The target was a spore coat protein from Bacillales.

Target sequence: MDCDQSESQCGIDSATLKGILEKSLEVETELLRTYTITSERLHGNEQLKDRLQNFAEGNAKRSRQLIEELEQMKS

Starting minibinder sequence: SIIEEKLREAKRLQRELKKARTKKELREVKVKVLENAYDVDPIRKLPLKPEDIVKFNKKTSKAKDEEKPKIIKEFLEDLIKDYEEAIKRMNQ

Predicted complex (target, then binder):
């Protein structure tokens, strides 16, 4: 069976891929929100506060990357 | 609409910010601002600009207490502009 010339969709259909990326974005943004709010409510534990803020940075970067991928799929 | 509710809450938070006098009151306003910025569908579960929200949180965390109100005020102004622009797009 010939693979679709679209390299991004070879082996998985576009609707399934989009659903996976959308679900992943939902998870990343929920974690981003949770870590940010929790870090602000921490008192007296600066090490954990800093760690949660670093986790949130990663969540934000991945959220942006996922948004960019989903936007490319619209074209 | 949900974005209109968010806009009304953001403007209310501007008034709360002006009244805040203690570290505790200021922190409560900051938390409400963060919650407002994150809670939009699918725009509600997606921050409008996730890196800017993280930058805002870290900047206010590191700032001197006397500088925090200005940082929160500026972020709220930007957030309100984003909501107002989104409402304009909905009405076009």
């Amino acid at each position: 069976m010939d693979c679709d010339q679209s390299e991004s969709q070879c082996g998985i259909d576009s609707a399934t891929l989009k659903g996976i990326l959308e679900k992943s974005l939902e998870v990343e943004t929920e974690l981003l929100r949770t870590y940010t709010i929790t870090s602000e409510r921490l008192h007296g534990n600066e090490q954990l506060k800093d760690r949660l803020q670093n986790f949130a940075e990663g969540n934000a970067k991945r959220s942006r990357q996922l948004i960019e991928e989903l936007e490319q799929m619209k074209s | 609409s949900i974005i209109e509710e968010k806009l009304r809450e953001a403007k209310r938070l501007q008034r709360e910010l002006k009244k805040a006098r203690t570290k505790k009151e200021l922190r409560e306003v900051k938390v409400k601002v963060l919650e407002n910025a994150y809670d939009v569908d699918p725009i509600r579960k997606l921050p409008l600009k996730p890196e800017d929200i993280v930058k805002f949180n870290k900047k206010t965390s590191k700032a001197k207490d006397e500088e925090k109100p200005k940082i929160i005020k500026e972020f709220l102004e930007d957030l309100i502009k984003d909501y107002e622009e989104a409402i304009k797009r909905m009405n076009q």

Every structure and outcome here was predicted by a computer model, and none was measured in the lab.

The first mutant combined Arg27→His and Leu34→His in the binder's second helix. Arg27 had rested against the target's Glu40 and His43, and Leu34 against its Thr36 and Ile37. The pair was expected to hurt relative to the starting design. The binder could no longer be placed reliably on the target. Histidine may have lacked arginine's reach, leucine's nonpolar surface, or both.

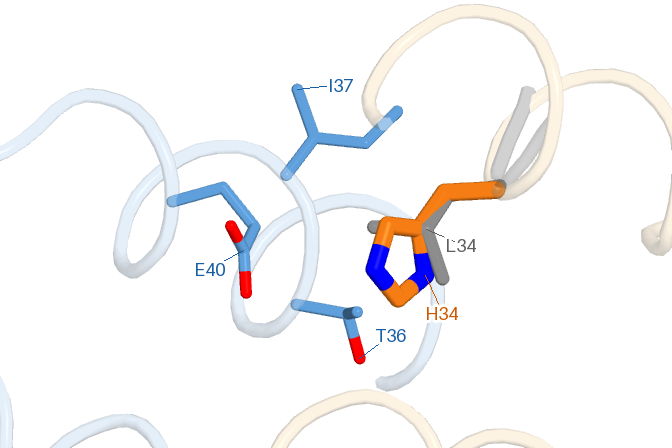
Leu34→His beside target Thr36, Ile37 and Glu40, with the old side chain in gray, the new one in orange and target residues in blue. Throughout, dashed lines are the polar contacts of just the one model drawn; only those that persist from model to model count as bonds in the text.

Pro50→Leu changed a residue in the binder's third helix that had touched the target's Ala60 and Ser63. By the score, it was level with the starting design. Leucine reached the target's Leu32 instead, apparently trading one patch of contact for another of similar worth.

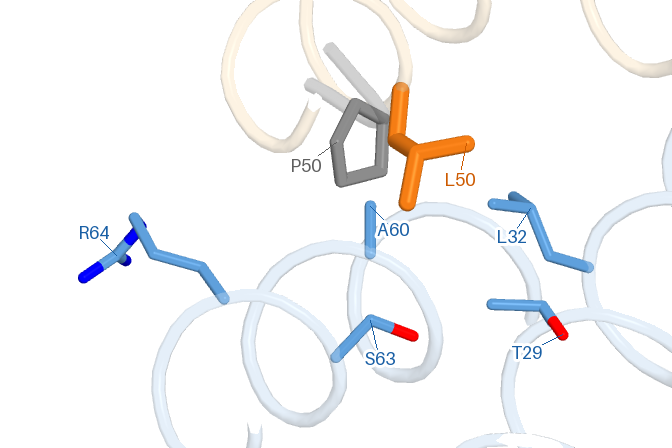
Pro50→Leu with target Leu32, Ala60 and Ser63.

Glu35→Gln neutralized a second-helix residue that had lain against the target's Ile37 and formed a salt bridge with its Arg41. The modelled interface was about as good as before. Glutamine kept the Ile37 contact without the bridge, suggesting that this charge pair contributed little.

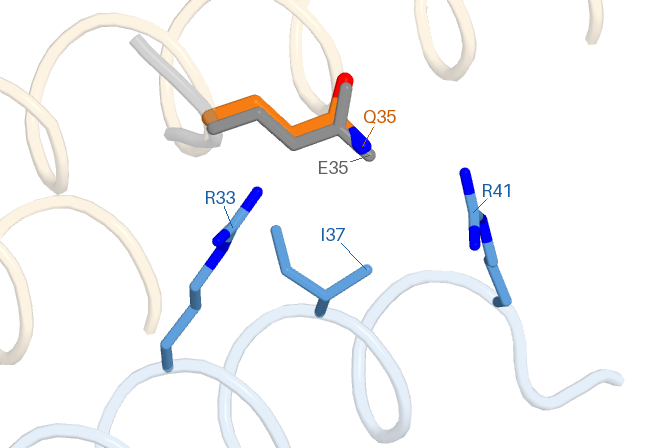
Glu35→Gln near target Arg33, Ile37 and Arg41.

Glu35→Trp put a large aromatic ring at the same spot by the target's Ile37 and Arg41. It was expected neither to help nor to hurt. Tryptophan touched the target's Arg33 as well as Ile37, but the extra surface seemed to bring no net benefit.

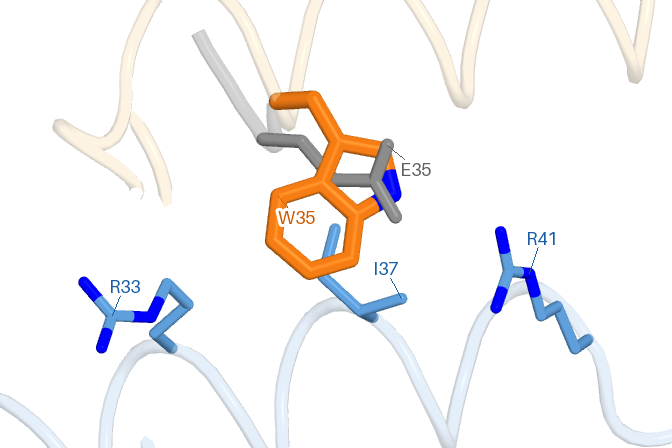
Glu35→Trp near target Arg33, Ile37 and Arg41.

Pro50→Trp returned to the binder proline facing the target's Ala60 and Ser63. Predicted binding was essentially unchanged. The ring spread across the target's Thr29, Leu32, Ser63 and Ile67, and the contacts did not explain why this broader footprint earned nothing.

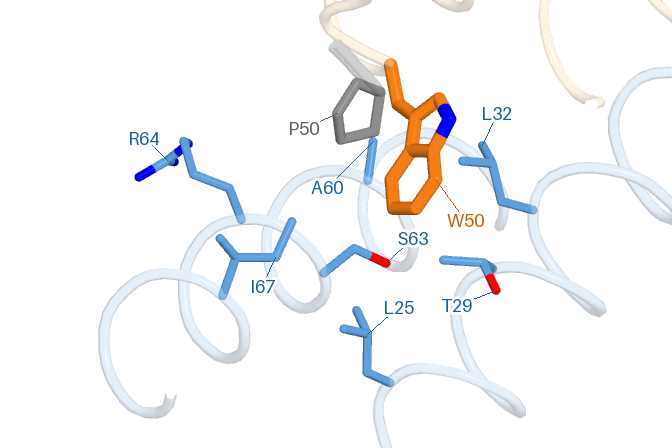
Pro50→Trp among target Thr29, Leu32, Ser63 and Ile67.

Lys6→Ile and Tyr83→Leu altered the binder's first and fourth helices, where neither residue had made lasting contact with the target. The mutant roughly tied with the start, which remained the best design so far. Neither new side chain engaged the target. Contacts appeared elsewhere, including a salt bridge from binder Asp39 to target Arg33, without evident benefit.

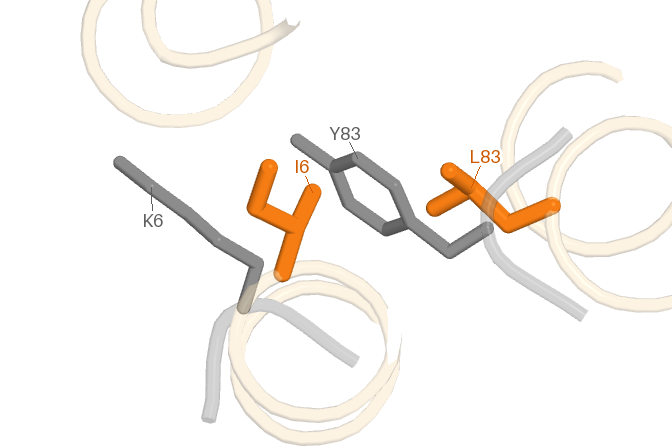
Lys6→Ile and Tyr83→Leu, with no target residue near enough to be drawn.

Arg27→Val came paired with Glu51→Trp. Arg27 had touched the target's Glu40 and His43, while Glu51, in the third helix, had met its Ala60 and formed a salt bridge with its Arg64. The modelled interface deteriorated, and no dependable binding arrangement emerged. Shortening the arginine or replacing the acid with a bulky ring could each have been responsible.

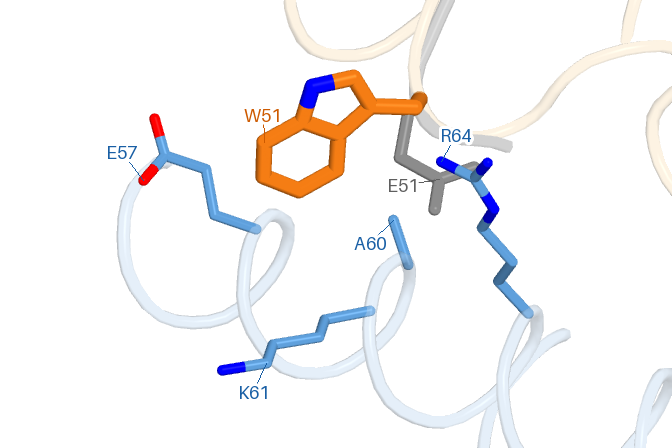
Glu51→Trp beside target Ala60, Lys61 and Arg64.

Val31→Asp placed an acid in the second helix, where valine had nestled against the target's Glu40 and Arg41. This mutant was expected to be a weaker binder than the start. Its position on the target became uncertain, plausibly because aspartate removed nonpolar contact and brought a negative charge close to Glu40.

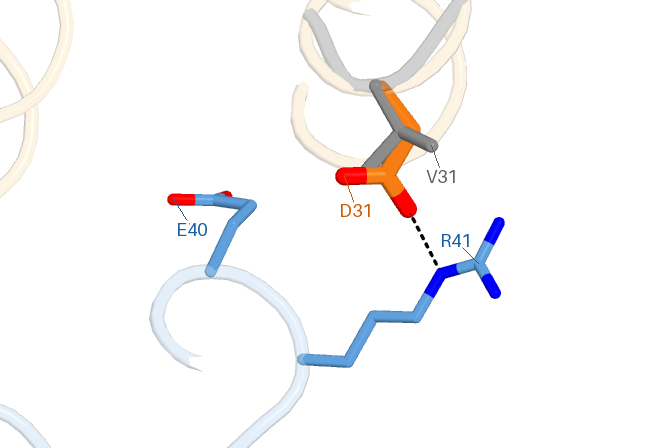
Val31→Asp next to target Glu40 and Arg41.

Glu35→Leu offered an aliphatic replacement for the glutamate by the target's Ile37 and Arg41. The modelled interface held steady. Leucine kept only the Ile37 contact. As with glutamine and tryptophan, the salt bridge appeared dispensable, and none of the mutations up to here was carried forward.

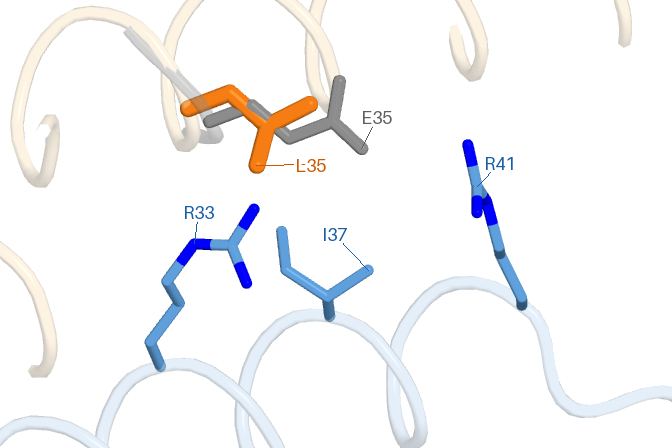
Glu35→Leu near target Arg33, Ile37 and Arg41.

The next mutant joined Asp41→Val in the second helix with Asn57→Leu in the third. Asp41 had lacked a consistent partner, and Asn57 had touched the target's Thr36. The modelled interface improved greatly, and this became the best design so far, with both mutations kept.

Leu57 lay against the target's Thr36, Glu40 and Gln53, while Val41 only grazed its Ile67. Binder Asp39 also gained a salt bridge to target Arg33. Leucine may have filled its space better, or removing Asp41's charge may have helped, but neither mutation was tested alone.

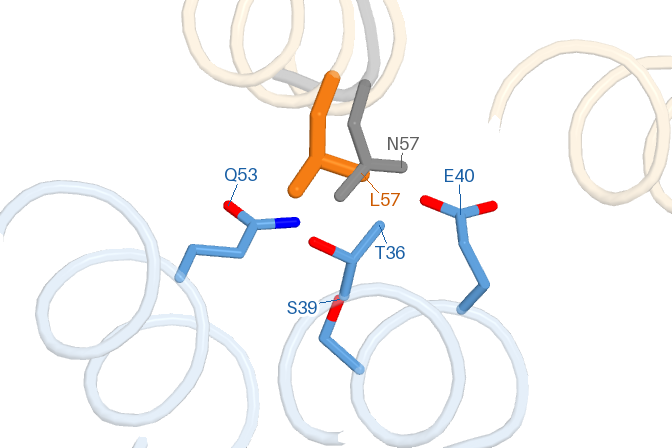
Asn57→Leu among target Thr36, Ser39, Glu40 and Gln53.

On that new background, Val54→Ala and Leu57→Phe shrank one third-helix residue and enlarged another. Val54 had contacted the target's Ala56 and Glu57, and Leu57 its Thr36, Glu40 and Gln53. The mutant was inferior by the score. Alanine merely brushed the target's Leu32 and Ala60, phenylalanine added its Ser39, and binder Ser61 lost a hydrogen bond to target Gln53. A gap left by alanine and crowding by the ring were both plausible causes.

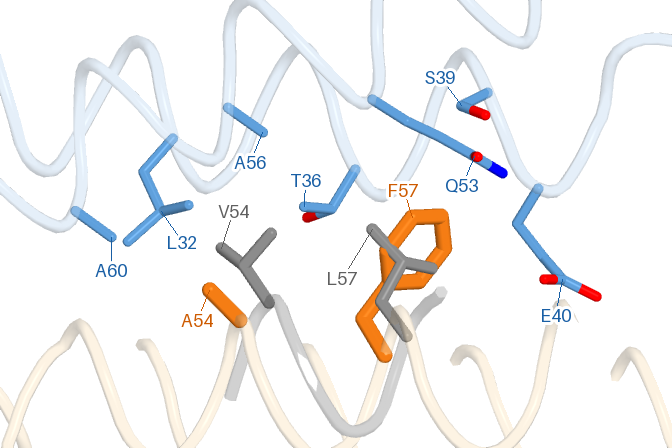
Val54→Ala and Leu57→Phe with target Thr36, Glu40, Gln53, Ala56 and Ala60.

Glu51→Asp and Leu57→Ser shortened two binder side chains. Glu51 had touched the target's Ala60, Lys61 and Arg64, and Leu57 its Thr36, Glu40 and Gln53. The mutant was comparable by the score to the best design so far and was not kept. Aspartate preserved the salt bridge to Arg64, and serine formed a hydrogen bond with Glu40. That bond may have offset the lost packing, so position 57 did not seem to demand a hydrophobic residue.

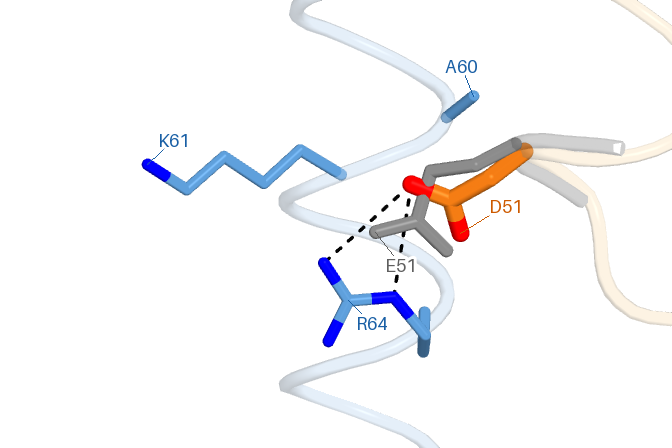
Glu51→Asp beside target Ala60, Lys61 and Arg64.

Lys30→Ile replaced a second-helix lysine that had both leaned on the target's Glu40 and paired with its charge. The mutation was expected to help and joined the best design so far. Isoleucine still touched Glu40, while binder Tyr38 gained a hydrogen bond to the backbone of target Leu32, and binder Lys45 a salt bridge to target Glu71. Exposed salt bridges compete with water, so compact nonpolar packing may have been worth more here, though the shifts elsewhere could also have contributed.

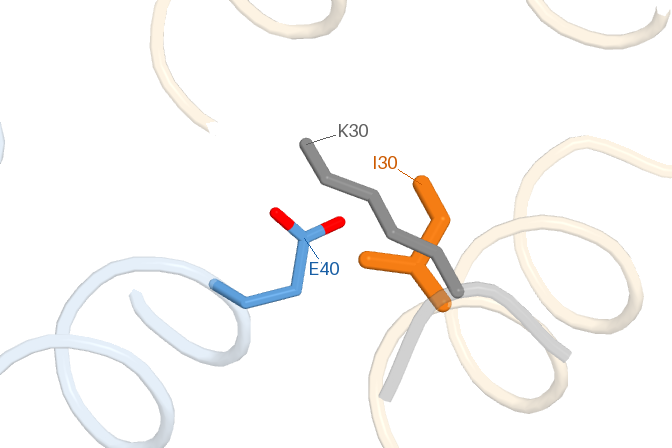
Lys30→Ile against target Glu40.

Lys58→Tyr changed a third-helix lysine that had touched the target's Gln53, donated a hydrogen bond to its Asn54 and formed a salt bridge with its Glu57. The modelled interface deteriorated sharply. Tyrosine made only glancing contact with Gln53. A rigid, neutral ring was probably a poor substitute for a flexible, positive side chain on this polar patch.

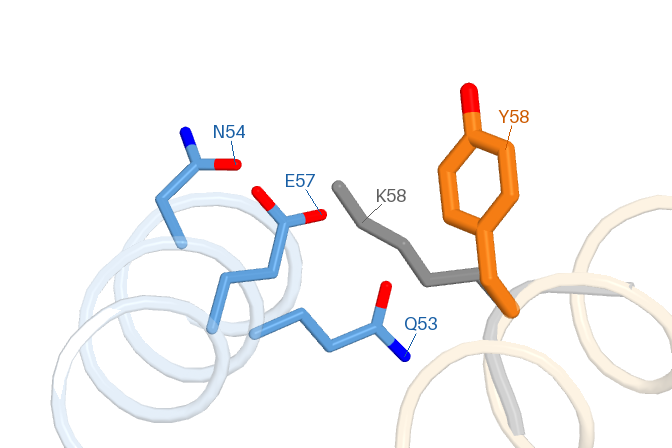
Lys58→Tyr near target Gln53, Asn54 and Glu57.

Leu34→Tyr enlarged the second-helix residue that had sat on the target's Thr36 and Ile37. The result was expected to be a weaker binder than the best design so far. Tyrosine touched target Thr36 and Glu40, and both it and binder Tyr38 were now out of contact with Ile37. The ring likely fitted this nonpolar spot less well than leucine.

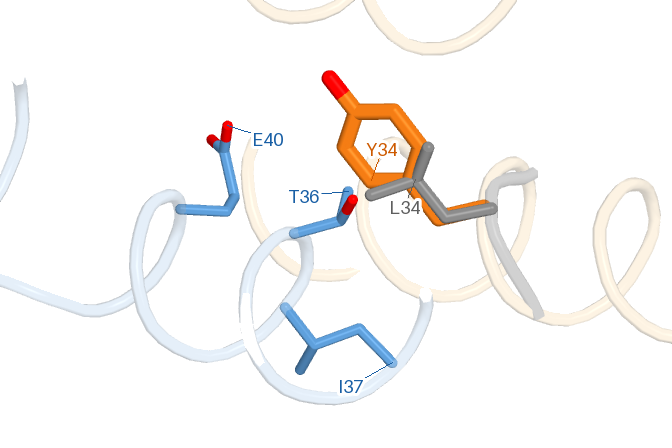
Leu34→Tyr beside target Thr36, Ile37 and Glu40.

Arg27→Leu changed only the binder arginine lying along the target's Glu40 and His43. It was expected to hurt badly. Leucine kept the Glu40 contact but no longer reached His43. Arginine's length, and perhaps its positive charge near Glu40, seemed to matter, consistent with the earlier paired mutants carrying histidine or valine here.

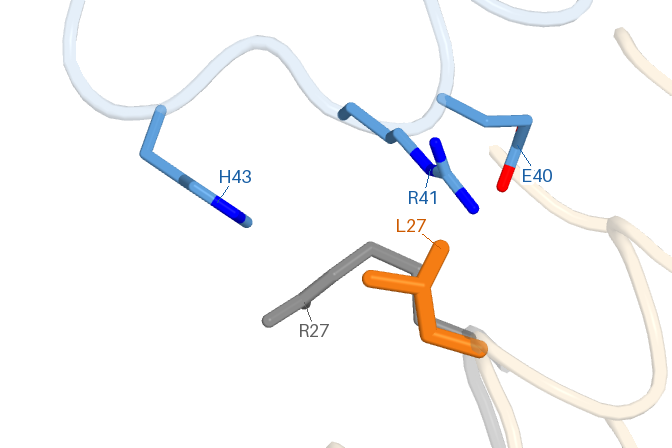
Arg27→Leu with target Glu40, Arg41 and His43.

Lys58→Leu put an aliphatic residue in place of the lysine that had engaged the target's Gln53, Asn54 and Glu57. It was far inferior by the score. Leucine still touched Gln53 and Glu57 but could form neither the hydrogen bond nor the salt bridge. Together with the tyrosine result, this pointed to lysine's charged tip as the important part.

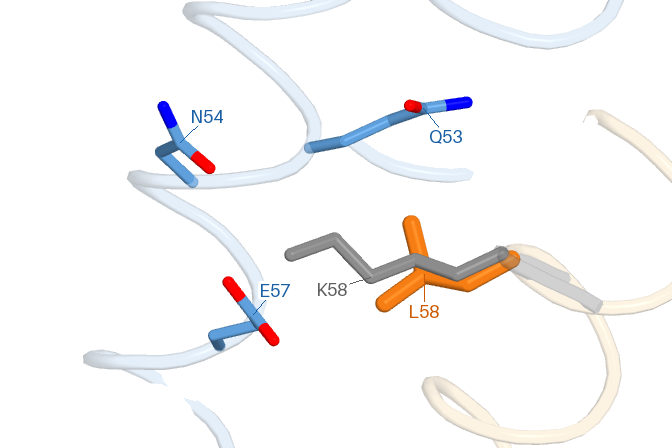
Lys58→Leu near target Gln53, Asn54 and Glu57.

Tyr38→Phe removed a hydroxyl group from the binder's second helix. Tyrosine had lain against the target's Leu32, Arg33 and Ile37, with hydrogen bonds to its Thr36 and the Leu32 backbone. The modelled interface deteriorated. Phenylalanine touched Leu32, Arg33 and Thr36 and made a backbone hydrogen bond to Arg33, but lost Ile37 and tyrosine's hydrogen bonds. An aromatic ring here may have needed the hydroxyl to anchor it.

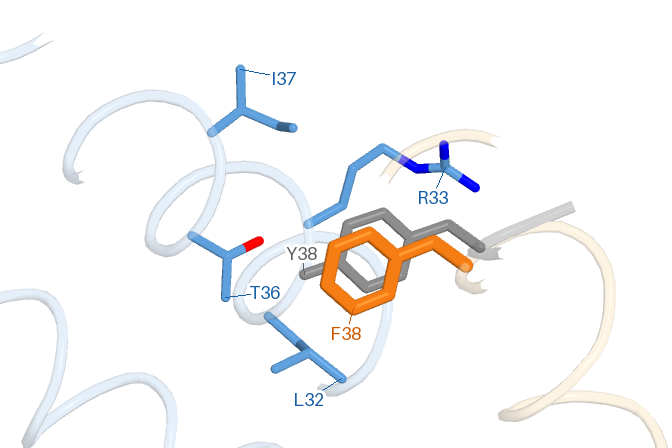
Tyr38→Phe among target Leu32, Arg33, Thr36 and Ile37.

Tyr38→Leu removed both the hydroxyl and the ring from the same site by the target's Leu32, Arg33, Thr36 and Ile37. This mutant was expected to be a stronger binder than the best design so far, and it was kept. Leucine fitted against that whole patch, including the Ile37 that phenylalanine had missed. Its smaller, branched shape probably matched the surface well enough to outweigh the lost hydrogen bonds.

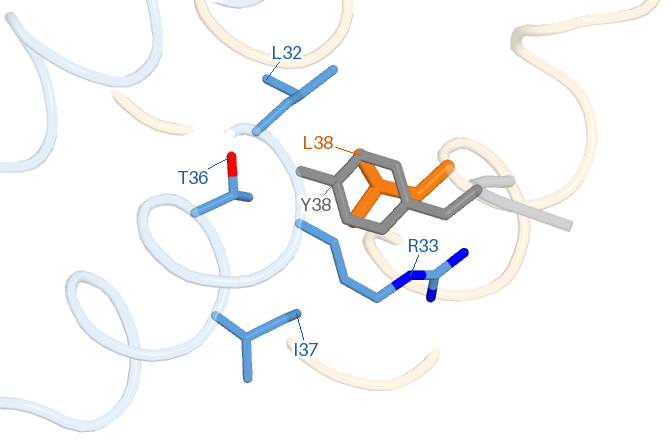
Tyr38→Leu among target Leu32, Arg33, Thr36 and Ile37.

The best design overall carried Lys30→Ile, Tyr38→Leu, Asp41→Val and Asn57→Leu. It was far superior to the start by the score, and its interface was predicted with confidence.

Final sequence: SIIEEKLREAKRLQRELKKARTKKELREVIVKVLENALDVVPIRKLPLKPEDIVKFLKKTSKAKDEEKPKIIKEFLEDLIKDYEEAIKRMNQ

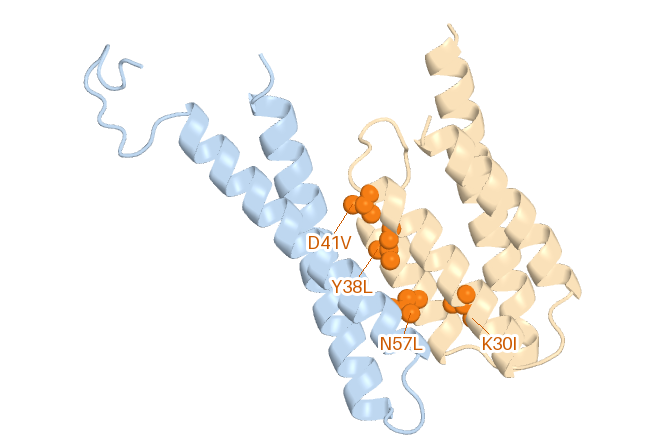
The final complex, with the target in pale blue, the binder in pale orange and side chains that differ from the start as orange spheres.

The predictions favored a binder that gripped this target with its second and third helices. Along the target's stretch from Leu32 to Arg41, they preferred branched aliphatic side chains, supplied by binder Ile30, Val31, Leu34 and Leu38. Binder Val41 and Leu57 were favored as a pair, although serine was tolerated at 57 alongside Asp51.

Around that nonpolar center, the predictions strongly favored long, positive side chains at two sites: binder Arg27 reaching target His43, and binder Lys58 pairing with target Glu57. An acid at binder position 51 facing target Arg64 and valine at binder position 54 also looked worth keeping, though that evidence came only from paired mutations. Binder positions 35 and 50 accepted varied side chains without gain.

The binder changes to avoid, by these predictions, were replacing Arg27 or Lys58 with neutral residues, putting an acid at 31, and using aromatic rings in place of leucine at 34 or 38.